Client: The target is a chalcone isomerase domain-containing protein from Pseudoalteromonas.

Target sequence: MQRVIFAFLMLLFSTQGFASTSTLVNQFIENPQQVGKTSRMTYLFWDVYDASLYAPQGVYSQDQPFVLALRYLRELDGKEIAKRSLKEIEKQGFTNSSQGERWLAEMEKIFPNVSKGTMLFGVRTPGGTTQFYQDKKLIGEVKDSEFTTRFFNIWLGEKTSEPAMRAELLGLK

Starting antibody Fv, numbered sequentially along each chain: VH: QVQLVQSGAEVKKPGASVKVSCKAFGYTFRTDYIHWVRQAPGQGLEWVGWIAIGSGETRYAQKFQGRVTMTRDTSISTAYMELSRLRSDDTAVYYCARLRLEADPYTMSWGQGTMVTVSS VL: DIQMTQSPSSVSASVGDRVTIACQASQYIKDALNWYQQRPGKAPQLLIYAASNLQSGVPSRFSGSGSGTDFTLTINSLQPEDFATYYCQQLKREPLTFGGGTKLEIK

The predicted pose of the binder on its target:
């Protein structure tokens, strides 16, 4: 009885200074619910980030608004995040190198350096654009529907390099 | 290209401590990991632990937990490994190695090694 | 802990030969495996990272393959400088354990 009460109080105390992902997502889309499960990106011995997908009423469609929430678990440079993003887009068959260079330049301008606990949100807008937020702050927007499709397909596309993560994010078996 | 230069050989008595340094030349330090590996004479490689240079986060092999402390001083691009309560079976060459998560392709450099001899 | 079993422990070969070295993990490690070369009296050097990727500056006669628990380092057309000890290391979970080594000797 007392150990259970103590553990519950410890959990409440440990979440005091931690912003809820679901609280922040309410600012970006209507009636957000998590679509599947939170999935952890790992590489070698590194835990890189936790990813979660939110959509209105928890129903994902690539043609409707949604939010991909990333909580970083270690330090990464924003320019390297941008380079990795373009490489993941290219792995799924994108070959237009001049367009890729323009997208890389936009991402390099937008993406911040991150540390453990940094929250970044990618929002697919109703207009089919990509907005990026760090916490509550809009840090950039890419007004390009092809970018929007290919960028979110890094995690959500059928040709993703991380099919187990895709299944978790989308609530698939 | 990164070059890692380690401090010189040390002779210690059982129960003492040793602090080995590893200075990095030619890169920014924020996203690097320095891991420490030792090799007893005539033996294979044994992982001791790593330190994330940007955050200072560490991970140690269980057998060294409580005896090893890894630190860094980013102002002089130097990582340190301190091993306390030395025993004769801590006699080894201690290597530092730099590994970056973000490199593509990954790059890895090794220090030249530091011989630590523990004898009474 | 994840045990890394490396075989053979030694191999004798001639310049020009093809040699394979095996490494087996006691648990699933996906592709989290590096291969190193160590010459006598020298620090180890990275050859292959993430199972199959050549480190910059490593000759193309070296190649790595495998995923899950079974991994292979292949050296095609051995050169005199390739006679050394080779180690695998898993990087999936701490402690980041090494294989016992394979000494490649000139026949």
């Amino acid at each position: 009885m007392q150990r259970v009460i103590f553990a519950f109080l410890m959990l409440l105390f440990s979440t005091q200074g931690f912003a809820s992902t679901s609280t922040l997502v309410n600012q970006f889309i209507e009636n957000p619910q998590q679509v599947g499960k939170t999935s952890r990106m790992t590489y070698l011995f590194w835990d890189v980030y936790d990813a979660s997908l939110y959509a209105p009423q928890g129903v994902y469609s690539q043609d409707q608004p949604f939010v991909l929430a990333l909580r970083y678990l270690r330090e990464l440079d924003g320019k390297e995040i941008a380079k990795r993003s373009l490489k993941e887009i290219e792995k799924q068959g994108f070959t237009n190198s001049s367009q890729g260079e323009r997208w890389l330049a936009e991402m390099e301008k937008i993406f911040p350096n991150v540390s453990k606990g940094t929250m970044l949100f990618g929002v697919r807008t109703p207009g089919g654009t990509t907005q990026f937020y760090q916490d509550k702050k809009l840090i950039g927007e890419v007004k390009d529907s092809e970018f929007t499709t290919r960028f979110f397909n890094i995690w959500l596309g059928e040709k993703t390099s991380e099919p187990a993560m895709r299944a978790e994010l989308l609530g698939l078996k | 290209q990164v070059q890692l230069v380690q401090s010189g050989a040390e002779v210690k008595k059982p129960g003492a401590s040793v602090k080995v340094s590893c200075k990095a030349f030619g890169y920014t330090f924020r996203t690097d990991y320095i891991h420490w590996v030792r090799q007893a004479p005539g033996q294979g490689l044994e992982w001791v632990g790593w330190i994330a240079i940007g955050s200072g986060e560490t991970r140690y092999a269980q057998k060294f937990q409580g005896r090893v402390t890894m630190t860094r001083d980013t102002s002089i691009s130097t990582a340190y490994m301190e091993l306390s309560r030395l025993r004769s079976d801590d006699t080894a060459v201690y290597y530092c190695a730099r590994l970056r998560l973000e490199a593509d392709p990954y790059t890895m450099s090794w220090g030249q090694g530091t011989m630590v001899t523990v004898s009474s | 802990d994840i045990q890394m079993t490396q075989s053979p422990s030694s191999v004798s070969a001639s310049v020009g030969d093809r040699v394979t070295i095996a490494c087996q993990a006691s648990q699933y490690i996906k592709d989290a495996l590096n291969w190193y070369q160590q010459r006598p009296g020298k620090a180890p050097q990275l050859l292959i990272y993430a199972a199959s990727n050549l480190q910059s500056g490593v000759p193309s006669r070296f190649s790595g393959s495998g995923s899950g628990t079974d991994f292979t380092l292949t050296i095609n057309s051995l050169q005199p400088e390739d006679f050394a000890t080779y180690y695998c290391q898993q990087l999936k979970r701490e402690p980041l354990t090494f294989g016992g080594g394979t000494k490649l000797e000139i026949k």

Consultant: All structures and binding outcomes here are computed predictions, untested by experiment.

Client: Using H: and L: for the antibody's heavy and light chains, and no prefix for target residues, what does H:R30Y do?

Consultant: It is predicted to be harmful. In CDR-H1, H:R30 lies against E75, forms a salt bridge with D77, and hydrogen-bonds to S115 and the backbones of L76 and V114. With tyrosine, the complex cannot be placed reliably. A rigid ring may fit this loop less well than a flexible chain. The starting design remains the baseline.

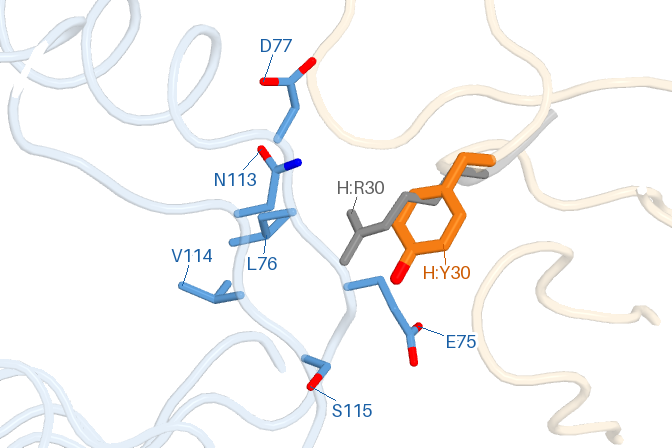
H:R30Y beside target E75, L76, D77 and S115, with the old side chain gray, the new one orange and target residues blue. Dashes in these pictures mark polar contacts in a single prediction; the description keeps to bonds found in a majority of the models.

Client: What about L:L96V, in CDR-L3?

Consultant: This variant ranks lower, so leucine stays. L:L96 rests against the target's F45, while the valine version has no dependable modelled arrangement. Valine is also hydrophobic, but may be too short to reach the ring.

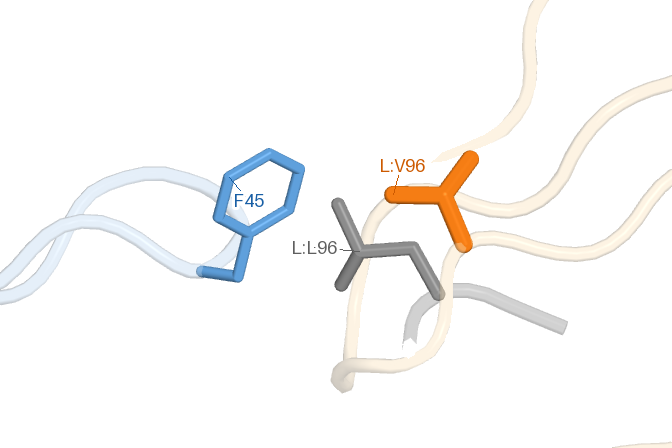
L:L96V shown with target F45.

Client: And H:F29K, in CDR-H1?

Consultant: Predicted binding is stronger. The phenylalanine has no consistent partner on the target, whereas lysine forms a salt bridge with D77. Elsewhere, H:E57 pairs with K116, and H:L101 loses contact with R74 and L76. A positive charge plausibly suits this acidic stretch of the target. H:F29K joins the baseline.

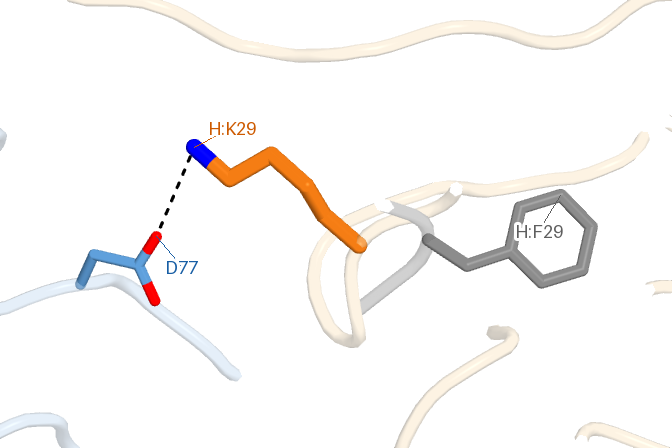
H:F29K shown with target D77.

Client: How does L:Q55S fare?

Consultant: It is predicted to be harmless, with no real gain. Neither side chain at this CDR-L2 position keeps contact with the target. H:L101 regains L76 while H:E57 loses its salt bridge to K116. The baseline keeps glutamine.

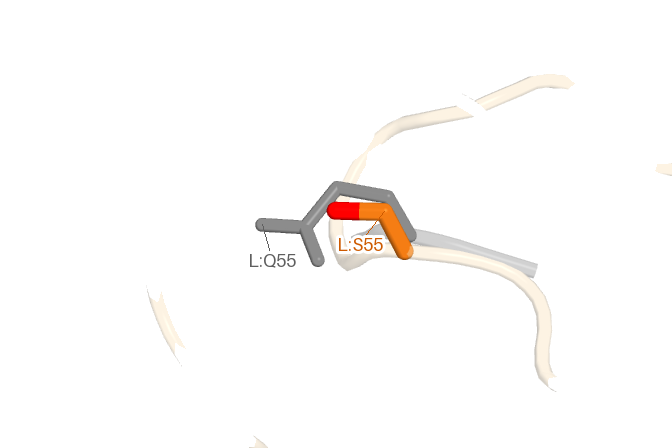
L:Q55S, with no target residue near enough to draw.

Client: Suppose H:T31S, H:Y33N, H:E102D and H:P105G come together?

Consultant: The predicted effect is positive, and all four enter the baseline. In CDR-H1, H:S31 trades threonine's packing against E75 and L76 for a backbone hydrogen bond to R74. Where tyrosine leans on F45 and W46, the smaller H:N33 still touches F45 and hydrogen-bonds to W46 and R74.

In CDR-H3, H:D102 stays against the like-charged E80, and neither residue at H:105 has a steady contact. Meanwhile, the H:A103 backbone bonds to R84, H:R30 bonds to S115, and H:K29 loses its bridge to D77. Smaller residues may let the loops settle closer, but no single substitution can take the credit.

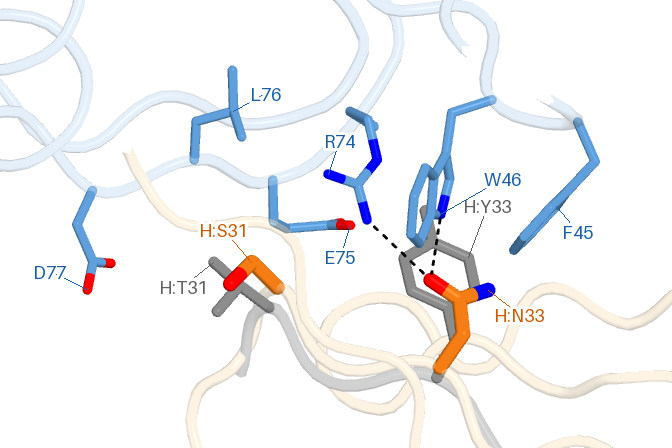
H:Y33N and H:T31S with target F45, W46 and R74 through D77.

Client: What happens with H:R30K, H:E57R, H:A103L and L:A32R combined?

Consultant: That variant ranks far lower and is dropped. In the baseline, H:R30 engages the loop around D77, H:E57 in CDR-H2 grazes K116, H:A103 nestles against K83 and R84, and L:A32 in CDR-L1 meets L44. No trustworthy arrangement emerges afterward. Enlarging the alanines could cause crowding, and H:R57 could repel K116, but the cause is unresolved.

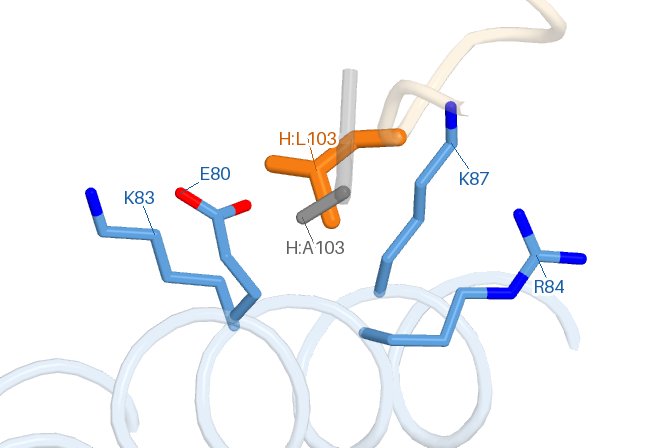
H:A103L with target E80, K83, R84 and K87.

Client: What does tryptophan do in H:N33W?

Consultant: It makes predicted binding weaker. Tryptophan contacts F45 and W46 but gives up asparagine's hydrogen bonds to W46 and R74. A bulky ring seems a poor fit here, even beside the target's aromatic residues. H:N33 stays.

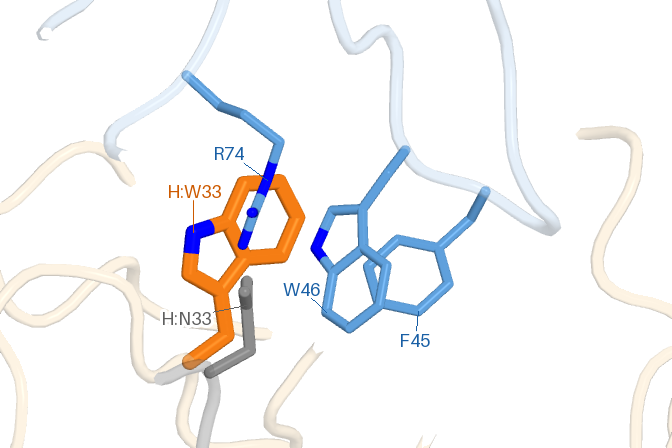
H:N33W with target F45, W46 and R74.

Client: And H:S31K, nearby?

Consultant: The predicted effect is negative, so serine is retained. Lysine keeps the backbone bond to R74 and adds packing with E75 and a salt bridge to D77, while H:A103 gains contact with E80. However, H:K29 loses the salt bridge it makes with E80 in this baseline, and H:R30 loses its bond to S115. Another positive side chain may disturb its neighbors more than it contributes.

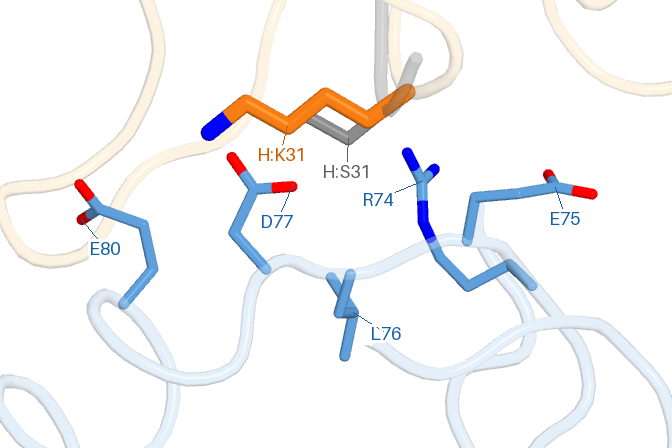
H:S31K with target R74, E75, D77 and E80.

Client: How about L:L91F, in CDR-L3?

Consultant: It is predicted to be very harmful. Leucine sits against L44 and F45, and its backbone hydrogen-bonds to the backbone of F45. Phenylalanine keeps the packing but loses that bond. Although L:Y49 now reaches L44, H:N33 loses its contacts with F45 and W46, and H:R30 its bond to S115. The larger ring probably pushes the backbones out of alignment. The baseline keeps leucine.

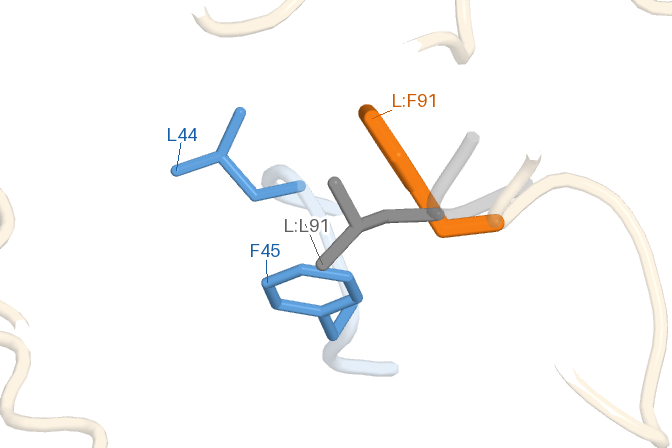
L:L91F with target L44 and F45.

Client: What if H:W50F, H:L99V, H:D102S and L:L91G are made at once?

Consultant: The combination ranks lower and is set aside. In CDR-H2, H:F50 lacks tryptophan's contact with F45. In CDR-H3, H:V99 keeps W46 but loses F45. L:G91 only brushes L44 and F45, without the backbone bond, and H:N33 loses its hold on F45, W46 and R74. H:S102 removes a like charge beside E80, along with most of that contact. Stripping the packing around F45 is the likely cost, though the individual effects cannot be separated.

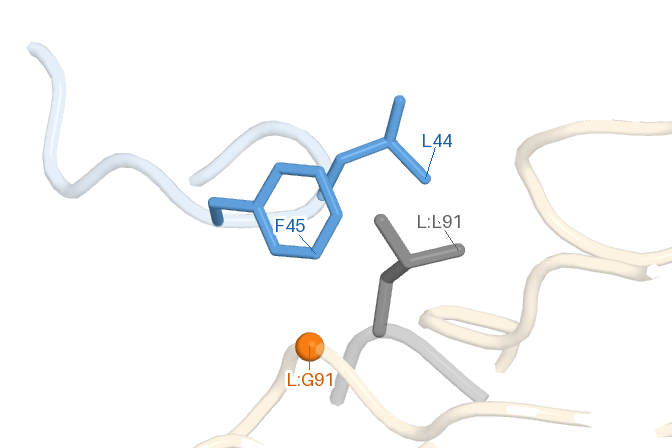
L:L91G with target L44 and F45.

Client: What comes of H:G54Y, in CDR-H2?

Consultant: It is predicted to be helpful and becomes part of the baseline. Glycine hardly reaches E75, whereas tyrosine lies against it, presumably filling unused space. H:K29 gains packing with E80. H:R30 exchanges its hydrogen bonds to L76, V114 and S115 for packing against L76 and a bond from its own backbone to D77.

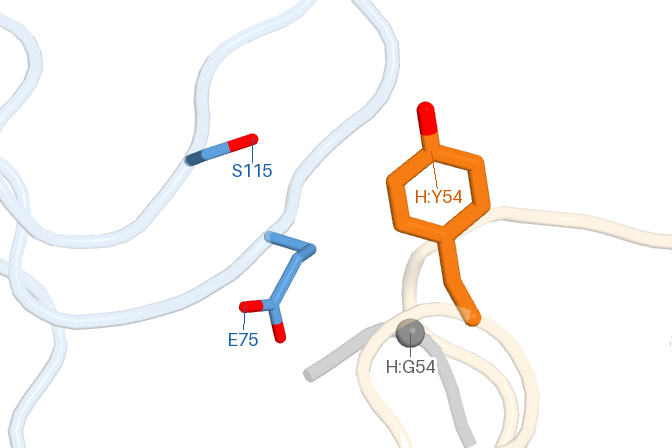
H:G54Y with target E75 and S115.

Client: And L:E94D, in CDR-L3?

Consultant: Predicted binding is weaker, so glutamate stays. L:E94 rests against F45, and aspartate loses that contact. H:N33 also shifts from W46 to F45, and H:D102 comes up against the like-charged E80. Since the substitution preserves charge, glutamate's extra reach appears to be what matters.

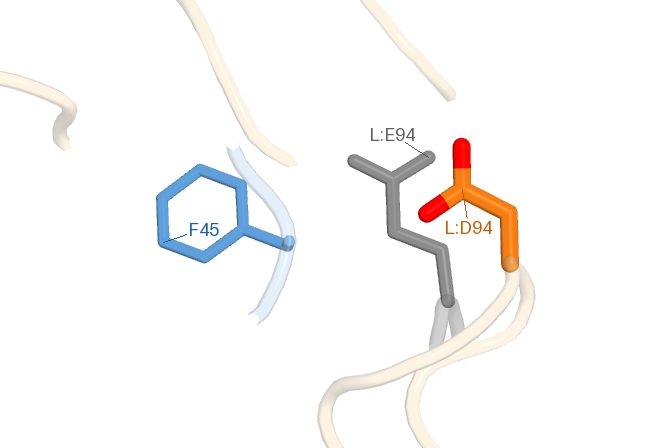
L:E94D shown with target F45.

Client: Where does H:N33I rank?

Consultant: About level with the baseline, which keeps asparagine. In this background H:N33 simply lies against W46, and isoleucine does the same. Together with the tryptophan result, this suggests that modest size matters more here than polarity.

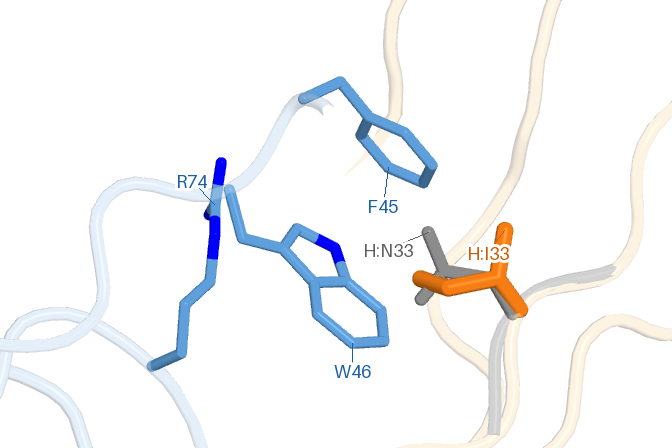
H:N33I with target F45, W46 and R74.

Client: What about H:R30L, H:S31I, H:E57T and H:G105E together?

Consultant: The predicted effect is strongly negative, and none is kept. Beforehand, H:R30 holds the loop around D77, H:S31 skims W46 and R74 through L76, H:G105 lightly touches Y43 and R84, and H:E57 has no stable partner. The variant yields no reliable complex to inspect. Larger residues at H:31 or H:105 might crowd the interface or distort a loop, but that is conjecture.

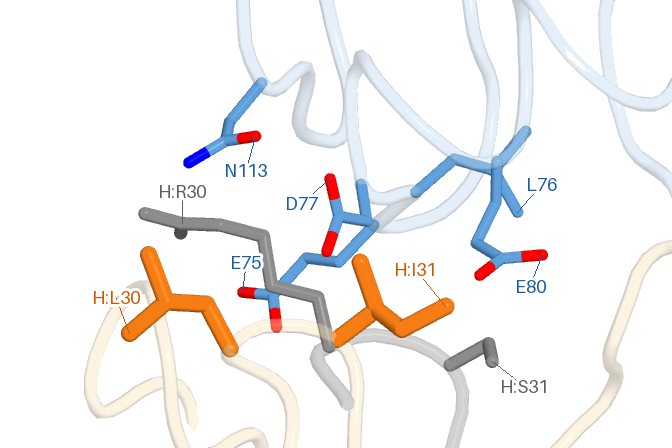
H:R30L and H:S31I with target E75, L76, D77, E80 and N113.

Client: And H:R30L by itself?

Consultant: It is predicted to be harmless, though no better, so arginine stays. Leucine loses the salt bridge with D77 but preserves the backbone bond to it and the packing against E75, L76, D77 and N113. Elsewhere, the H:A103 backbone gains a bond to E80, and L:L91 loses contact with L44. The charge at H:30 thus looks dispensable in this background, and the preceding variant's drop probably involves its other substitutions, alone or in combination.

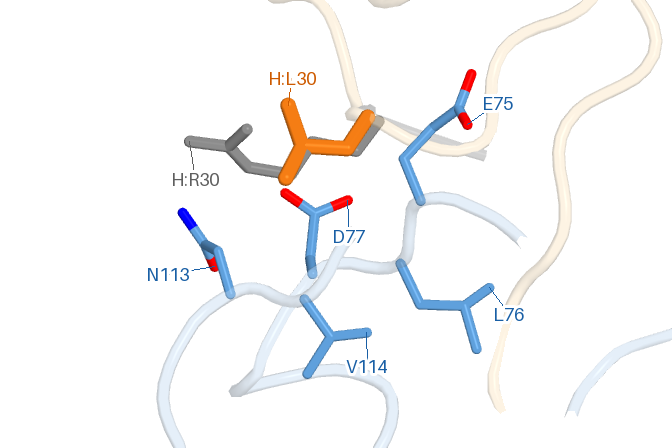
H:R30L with target E75, L76, D77, N113 and V114.

Client: Which design is best overall?

Consultant: The one carrying H:F29K, H:T31S, H:Y33N, H:G54Y, H:E102D and H:P105G, with the light chain unchanged. It ranks far higher than the start, and its interface is predicted with confidence.

Its sequence: VH: QVQLVQSGAEVKKPGASVKVSCKAFGYTKRSDNIHWVRQAPGQGLEWVGWIAIYSGETRYAQKFQGRVTMTRDTSISTAYMELSRLRSDDTAVYYCARLRLDADGYTMSWGQGTMVTVSS VL: DIQMTQSPSSVSASVGDRVTIACQASQYIKDALNWYQQRPGKAPQLLIYAASNLQSGVPSRFSGSGSGTDFTLTINSLQPEDFATYYCQQLKREPLTFGGGTKLEIK

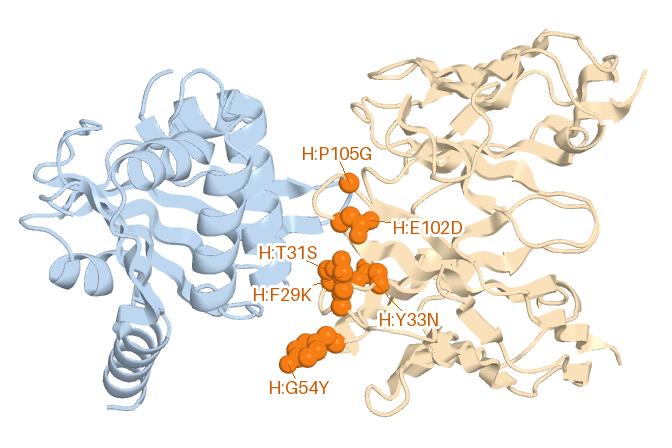
The whole final complex, with the target pale blue, the binder pale orange and side chains that differ from the start as orange spheres.

Client: So what does this target want from a binder?

Consultant: The predictions favor a snug, largely hydrophobic enclosure of Y43 through W46. H:H35, H:W50, H:L99, L:L91, L:E94 and L:L96 surround F45, while H:L101 and H:Y106 cover its neighbors. Size counts: leucine at L:91 with its backbone bond intact, enough reach at L:94 and L:96, and a compact residue such as asparagine or isoleucine at H:33.

Along the acidic stretch from E75 to E80, they favor lysine at H:29, tyrosine at H:54, and arginine or leucine lying along the loop at H:30. At the target's helix, the best model has a small H:A103 against K83 and K87, with H:D104 pairing with K87.

They argue against the aromatic substitutions tried at H:30, H:33 and L:91, another lysine at H:31, and shorter side chains around F45.